Designing a nanobody against a bacterial histidine kinase

How does a binder grip helices that offer mostly small alanines and a few larger hydrophobic side chains, interspersed with polar and charged groups? That is the problem posed by this site on a bacterial histidine kinase.

Target sequence, possibly a single domain: MSDFSGRNPAIILVEDEPDILIILHRLMRDLTGGYDIITVNSGADALAQIALRRVPLVITDYNMPGMNGLQLAAAIKETSPDTSVVMITAYATPELEKRAREQRIDYYLPKPFPLDRLEQIVRDVLRK

Starting nanobody: EVQLVESGGGLVQAGGSLRLSCVASGITISKHYMAWYRQPPGNERDWVATIYKGLPDEADSVKGRFTVSRDNAKNTLYLQMNSLEPEDTATYYCWDGKNRIWGQGTLVTVSS

Here is the predicted structure of the unmutated complex.
Amino acid sequence: MSDFSGRNPAIILVEDEPDILIILHRLMRDLTGGYDIITVNSGADALAQIALRRVPLVITDYNMPGMNGLQLAAAIKETSPDTSVVMITAYATPELEKRAREQRIDYYLPKPFPLDRLEQIVRDVLRK
Amino acid sequence: EVQLVESGGGLVQAGGSLRLSCVASGITISKHYMAWYRQPPGNERDWVATIYKGLPDEADSVKGRFTVSRDNAKNTLYLQMNSLEPEDTATYYCWDGKNRIWGQGTLVTVSS
Repeated sequence: MSDFSGRNPAIILVEDEPDILIILHRLMRDLTGGYDIITVNSGADALAQIALRRVPLVITDYNMPGMNGLQLAAAIKETSPDTSVVMITAYATPELEKRAREQRIDYYLPKPFPLDRLEQIVRDVLRK
Repeated sequence: EVQLVESGGGLVQAGGSLRLSCVASGITISKHYMAWYRQPPGNERDWVATIYKGLPDEADSVKGRFTVSRDNAKNTLYLQMNSLEPEDTATYYCWDGKNRIWGQGTLVTVSS
């Protein structure tokens, strides 16, 4: 595994989600880990961060231009299997949920979701 | 064993063009997340462009000027670099995301 010296571990949020950012910033004040929160606009940019720094968690939507959330999750599991993936979507269908399970998405979180559920997920992932 | 060999770097004047190549062995590049990164002198390595399952994407700083592509028959990844600026001066690295392997790099120097 490559040495990520000089860079803090990061939580990647694909696309700007203000409510999620608020929760993440609150959690970072409560946790001792020194994690950066990085917002990216594409799956390719998320994968780029994973090449350059330790990334315990990626939070992504399914519906993204180019590389969608399922494709991103598959790529993450290939290059960084220890990275947890949360897929959050307003477009929850039984078909999408089945595909998320097949792709071994760690957490599937249809909108709207309880904010304490996301908080617990983040705490569980970062405790590892 | 997996090996990535970059070539095509050199000295070019601002406004010019270069095409970088990354020849891969030990893998089939069409099945891998492949990318270009660059490391400017005295700075950290930064992402330039990615191709995964036929989906190319380029960093905002180079979008419209640089294009990533591949030739599966030659097992080669390309970076077409147009409208080069002095700020593009860097060592350019090929990256295989599946095996997490870097090439040795090729130096691009853009003079004013």

All structures and outcomes here are computational predictions, and none was measured. Numbering runs sequentially along each chain. Residues belong to the nanobody unless marked as the target's, and the parent sequence is the best design so far.

1. Problem: Arg100 in CDR3 touches target Met1 and hydrogen-bonds to target Ile50 and Thr79. Does leucine in place of Arg100 gain or lose affinity? Solution: Predicted affinity falls sharply, and no reliable pose emerges. Leucine's side chain cannot make those hydrogen bonds, which probably explains the loss.

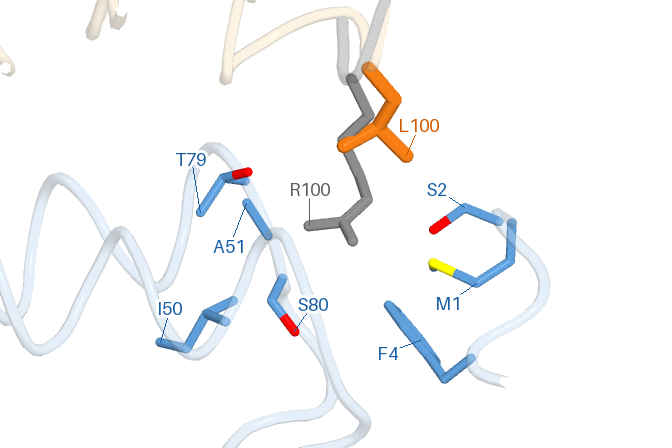
Leucine (orange) in place of Arg100 (gray), overlaid on the parent pose near target Met1, Ile50 and Thr79 (blue). These views use one predicted model apiece and draw its polar contacts as dashes; some don't hold up in repeat predictions, and the text doesn't count them.

2. Problem: Leu55 in CDR2 grazes target Met67 and Gln71, while the backbone of Gly97 in CDR3 hydrogen-bonds to target Thr79. Is binding stronger with tyrosine in place of Leu55 and phenylalanine in place of Gly97? Solution: No, it is predicted to be much weaker, with no dependable placement. A ring at 97 may crowd the interface, though either mutation could be responsible.

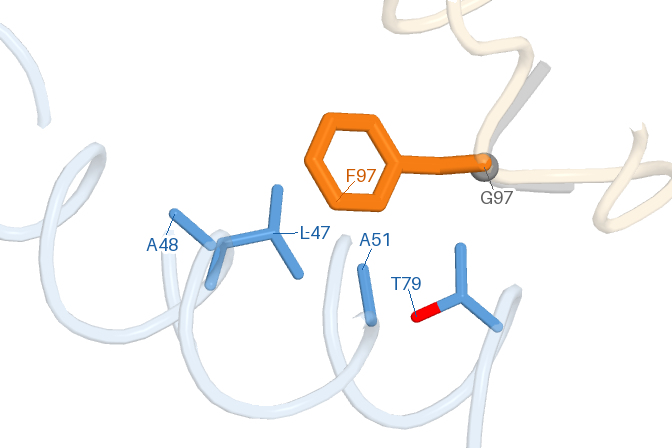
Phenylalanine at 97 near target Leu47, Ala51 and Thr79.

3. Problem: Tyr52 in CDR2 rests against target Met67 and Ala75, and Leu55 skims target Met67 and Gln71. How do lysine in place of Tyr52 and tyrosine in place of Leu55 affect the favorability of binding? Solution: It drops steeply in the prediction, leaving the pose uncertain. Lysine may suit this nonpolar patch poorly, but its effect is not isolated.

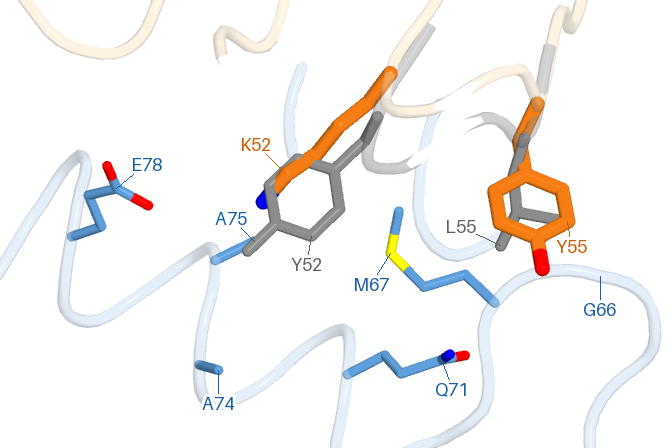
Lysine at 52 and tyrosine at 55 near target Met67, Gln71 and Ala75.

4. Problem: Tyr52 covers target Met67 and Ala75, and Lys98 in CDR3 brushes target Glu78. Are leucine in place of Tyr52 and glutamate in place of Lys98 cause for worry? Solution: Yes, binding is predicted to worsen greatly, with no convincing complex. Lost ring packing and repulsion from target Glu78 are both plausible causes.

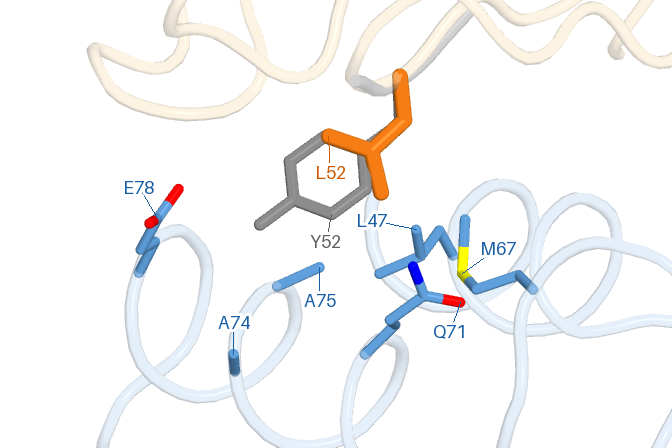
Leucine at 52, overlaid on the parent pose near target Met67 and Ala75.

5. Problem: His32 in CDR1 has no lasting target contact. Does a mutant with arginine in place of His32 outperform the parent sequence? Solution: Yes, predicted binding improves, and this becomes the parent sequence. Arg32 just reaches target Glu78, which now hydrogen-bonds to the backbone of Tyr33. Hydrogen bonds from Tyr33 to target Leu47 and from Gly97 to target Thr79 disappear. Charge attraction may favor a small shift in the fit.

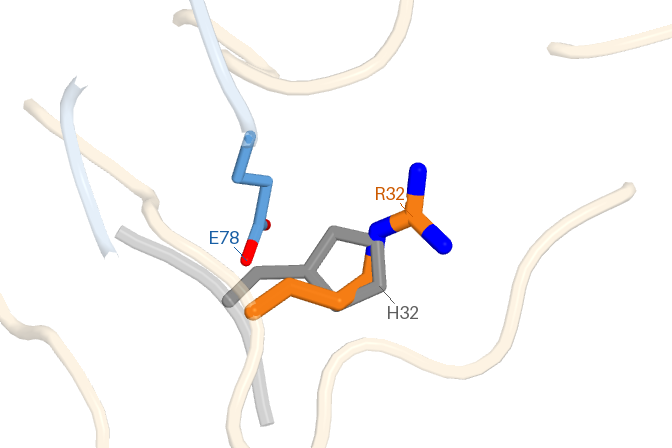
Arginine at 32 near target Glu78.

6. Problem: Arg32 grazes target Glu78, while its CDR1 neighbor Tyr33 lies against target Leu47 and Thr79. Is affinity gained or lost with lysine in place of Arg32 and glutamate in place of Tyr33? Solution: Much of the predicted affinity is lost, along with a reliable pose. Lysine preserves the charge, so a carboxylate beside target Leu47 is the likelier, though unproven, cause.

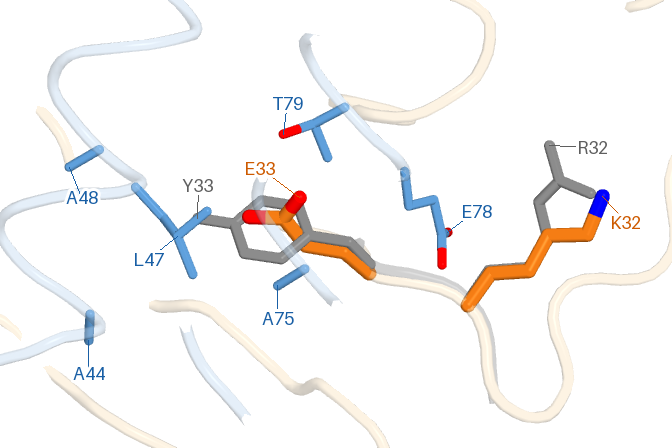
Lysine at 32 and glutamate at 33, overlaid on the parent pose near target Leu47 and Glu78.

7. Problem: Tyr52 contacts target Met67 and Ala75 and now hydrogen-bonds to target Glu78, while Leu55 skims target Met67 and Gln71. Do tryptophan in place of Tyr52 and isoleucine in place of Leu55 make a stronger binder? Solution: Yes, it is predicted to be stronger, and both mutations are carried forward. Trp52 covers target Ala74 and Ala75 and keeps the hydrogen bond, whereas Ile55 makes no persistent contact. Tyr33 gains contact with target Ala75, and Trp95 with target Thr79. The broad indole plausibly suits the flat alanine surface, although the credit belongs to the pair.

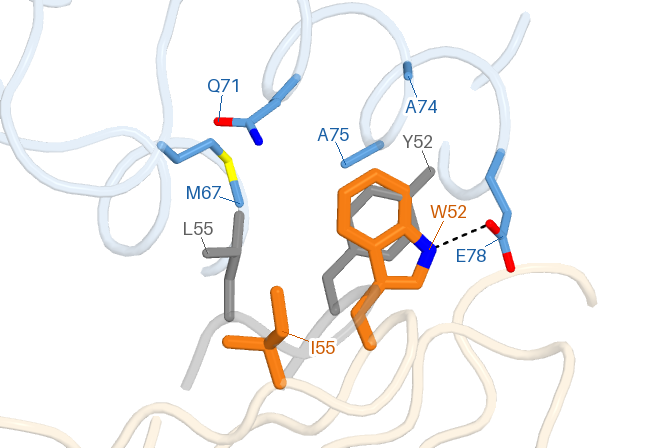
Tryptophan at 52 and isoleucine at 55 near target Ala74, Ala75 and Glu78.

8. Problem: Gly97 now lightly touches target Glu78 and Thr79. How does tyrosine in place of Gly97 affect the favorability of binding? Solution: Computed favorability plunges, and the pose becomes uncertain. This position probably lacks room for a ring or needs glycine's backbone flexibility.

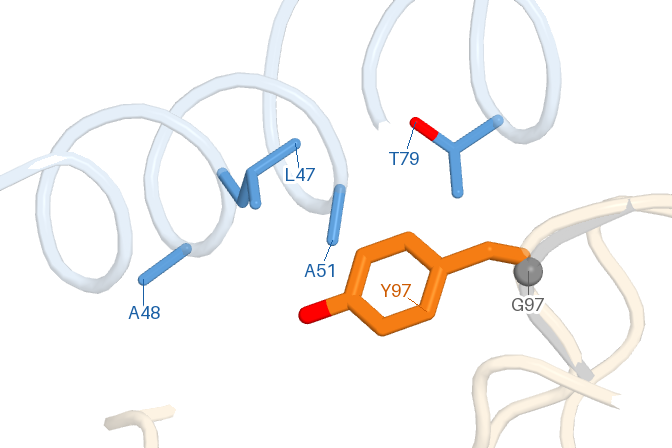
Tyrosine at 97, overlaid on the parent pose near target Leu47 and Thr79.

9. Problem: Tyr33 presses against target Leu47, Ala75 and Thr79, and its backbone hydrogen-bonds to target Glu78. Should phenylalanine in place of Tyr33 raise concern? Solution: Yes, predicted binding is far worse. Phe33 lacks only the hydroxyl and keeps the same contacts, so they do not explain the loss.

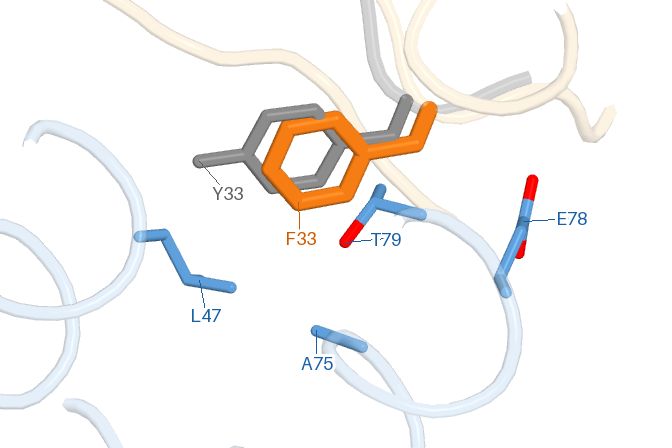
Phenylalanine at 33 near target Leu47, Ala75 and Thr79.

10. Problem: Lys98 only brushes target Glu78. Is it fair to say that arginine in place of Lys98 improves on the parent sequence? Solution: No, predicted binding is on par, and lysine stays. Arg98 and Trp52 settle against target Glu78, but its hydrogen bonds with Tyr33 and Trp52 vanish. The gains and losses may cancel.

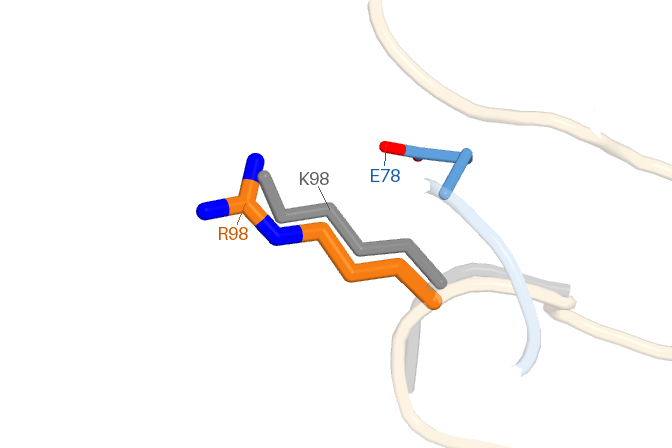
Arginine at 98 near target Glu78.

11. Problem: Arg32 skims target Glu78, and Tyr33 covers target Leu47, Ala75 and Thr79. Does affinity rise or fall with tryptophan in place of Arg32 and glutamate in place of Tyr33? Solution: Predicted affinity falls heavily, with no trustworthy pose. Removing a positive charge and adding a negative one near target Glu78 may compound the loss of tyrosine's packing.

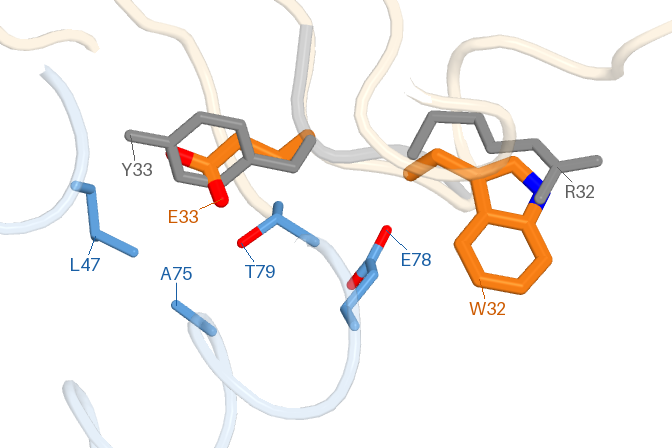
Tryptophan at 32 and glutamate at 33, overlaid on the parent pose near target Leu47 and Glu78.

12. Problem: Tyr33 sits against target Leu47, Ala75 and Thr79. Is the mutant with aspartate in place of Tyr33 a stronger binder? Solution: No, it is predicted to be far weaker and cannot be placed reliably. Aspartate is probably too short to cover this patch, and burying its charge would be costly.

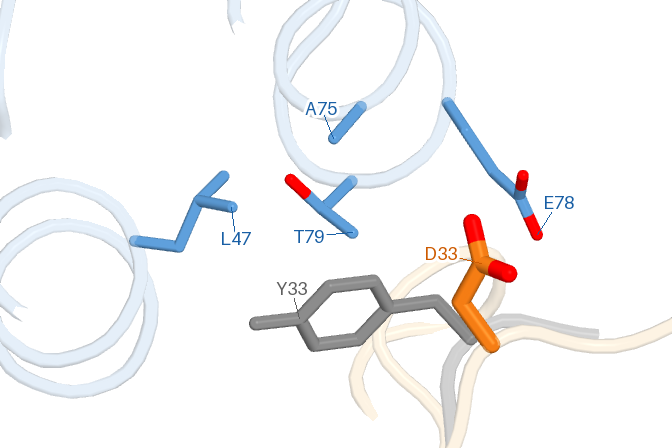
Aspartate at 33, overlaid on the parent pose near target Leu47 and Ala75.

13. Problem: Arg100 hydrogen-bonds to the backbone of target Ile50 and Thr79. What does methionine in place of Arg100 do to the favorability of binding? Solution: It goes far down in the prediction, and no clear pose remains. Methionine is long and flexible but has no side-chain donor, suggesting that reach alone is insufficient.

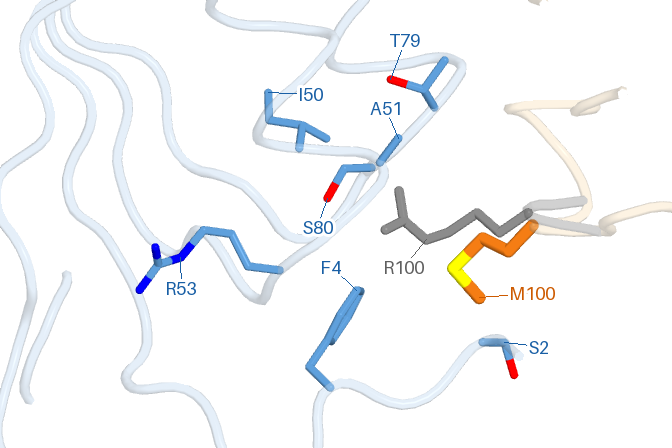
Methionine at 100, overlaid on the parent pose near target Ile50 and Thr79.

14. Problem: Tyr33 covers target Leu47, Ala75 and Thr79, while Gly97 grazes target Glu78 and Thr79. Might aspartate in place of Tyr33 and serine in place of Gly97 harm binding? Solution: Yes, predicted binding is much worse and the pose is unresolved. Aspartate alone already causes a large loss, so serine's effect remains unknown.

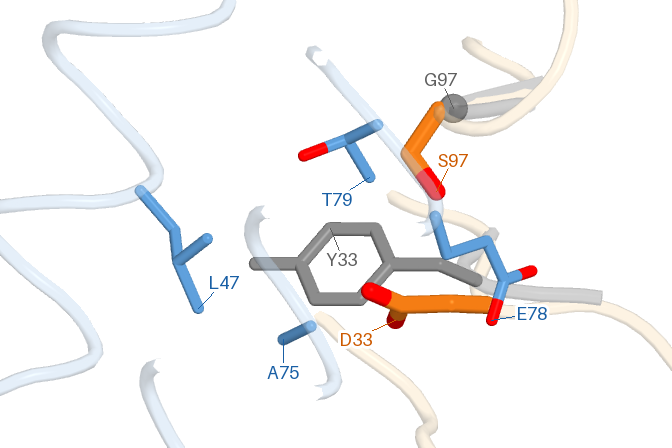
Aspartate at 33 and serine at 97, overlaid on the parent pose near target Leu47 and Thr79.

15. Problem: Tyr33 meets target Leu47, Ala75, Glu78 and Thr79. Does the mutant with leucine in place of Tyr33 outperform the parent sequence? Solution: No, it is predicted to underperform. Leu33 keeps those contacts except target Ala75, and Trp95 loses target Thr79, although other contacts form nearby. Reduced coverage may contribute, but the contacts do not explain why leucine costs less than phenylalanine.

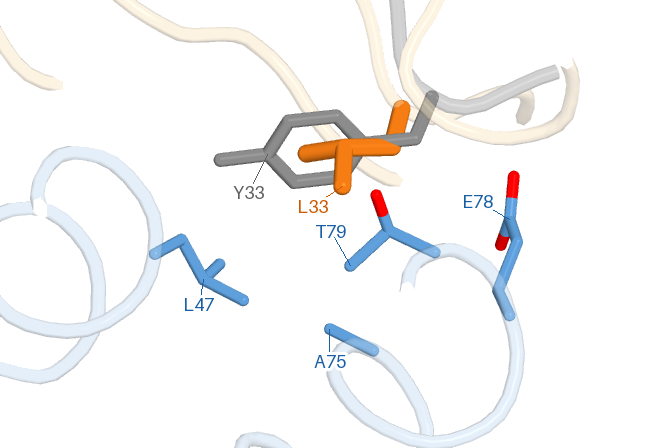
Leucine at 33 near target Leu47, Ala75 and Thr79.

16. Problem: Lys98 brushes target Glu78, and Arg100 bonds to the backbone of target Ile50 and Thr79. Is affinity gained or lost with asparagine in place of Lys98 and tyrosine in place of Arg100? Solution: The predicted loss is large, with no credible pose. Losing arginine's hydrogen bonds would fit the earlier results at 100, though the mutation at 98 may contribute.

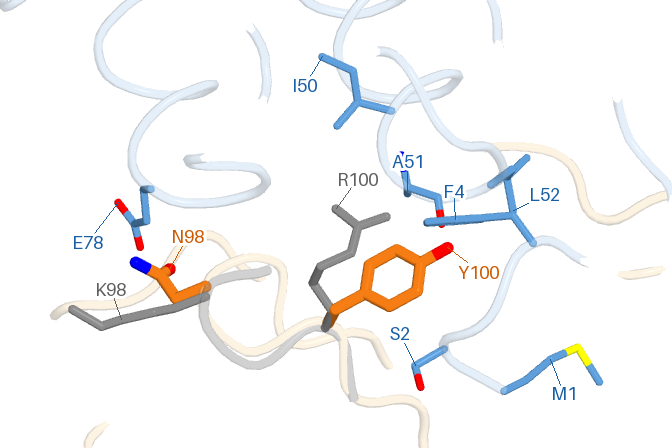
Asparagine at 98 and tyrosine at 100, overlaid on the parent pose near target Ile50 and Glu78.

17. Problem: In CDR2, Asp57 scarcely reaches target Ala44, and Glu58 has no stable target contact. Is binding stronger with glutamate in place of Asp57 and tyrosine in place of Glu58? Solution: Yes, it is predicted to be stronger, and this becomes the parent sequence. Glu57 rests on target Ala44, while Tyr58 makes no lasting contact. Trp102 gains target Ala51, and Tyr33 loses target Ala75. Glutamate's extra length may help, but neither mutation is tested alone.

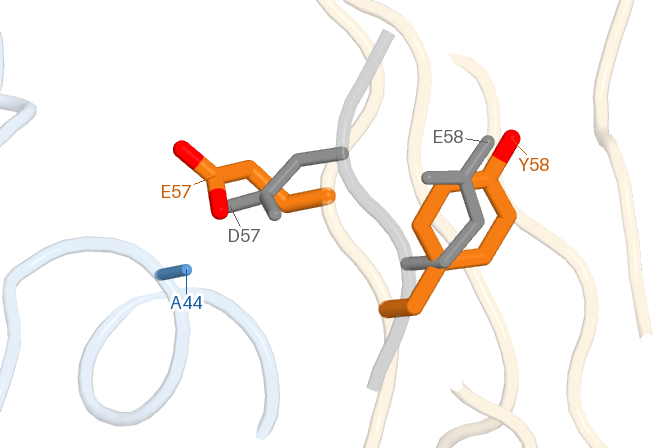
Glutamate at 57 and tyrosine at 58, shown with target Ala44.

18. Problem: Lys53 in CDR2 has no persistent target contact, and Lys98 now lies against target Glu78. How do arginine in place of Lys53 and arginine in place of Lys98 affect the favorability of binding? Solution: It is predicted to stay about the same, so neither is kept. Arg53 grazes target Ala74, and Arg98 maintains the contact with target Glu78. Conserved charges and similar contacts probably account for this.

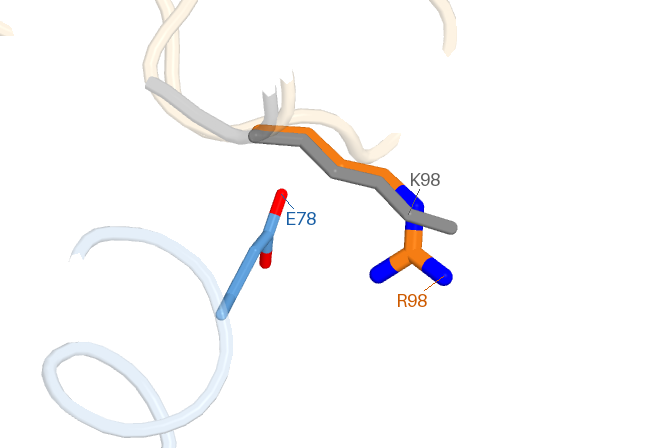
Arginine at 98 beside target Glu78.

The best design is mutant 17, which carries Arg32, Trp52, Ile55, Glu57 and Tyr58. It is predicted to bind far better than the starting nanobody, and its interface is modelled with confidence.

Final sequence: EVQLVESGGGLVQAGGSLRLSCVASGITISKRYMAWYRQPPGNERDWVATIWKGIPEYADSVKGRFTVSRDNAKNTLYLQMNSLEPEDTATYYCWDGKNRIWGQGTLVTVSS

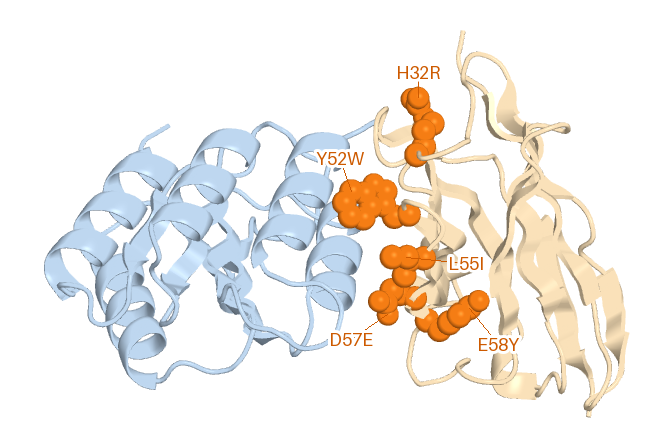
The final complex, with the target pale blue, the nanobody pale orange and the side chains that differ from the start as orange spheres.

What does this target want from a binder? The predictions favor broad aromatic side chains over its alanine-rich helices. Tyr33 covers target Leu47 and Thr79, and Trp52 covers target Met67, Ala74 and Ala75 while hydrogen-bonding to target Glu78. The unmutated Tyr37, Trp47, Trp95 and Trp102 together span target Ala44, Ala48, Ala51 and Leu52.

Around these rings, the predictions favor Arg100 as a hydrogen-bond donor to the target backbone, Arg32 near target Glu78, and either lysine or arginine at 98. Glu57, introduced together with Tyr58, reaches target Ala44, and framework Glu44 forms a salt bridge with target Arg7. The predictions argue against replacing Arg100 with an uncharged residue, putting a ring at Gly97, adding negative charge near target Glu78, or exchanging Tyr33, even for phenylalanine.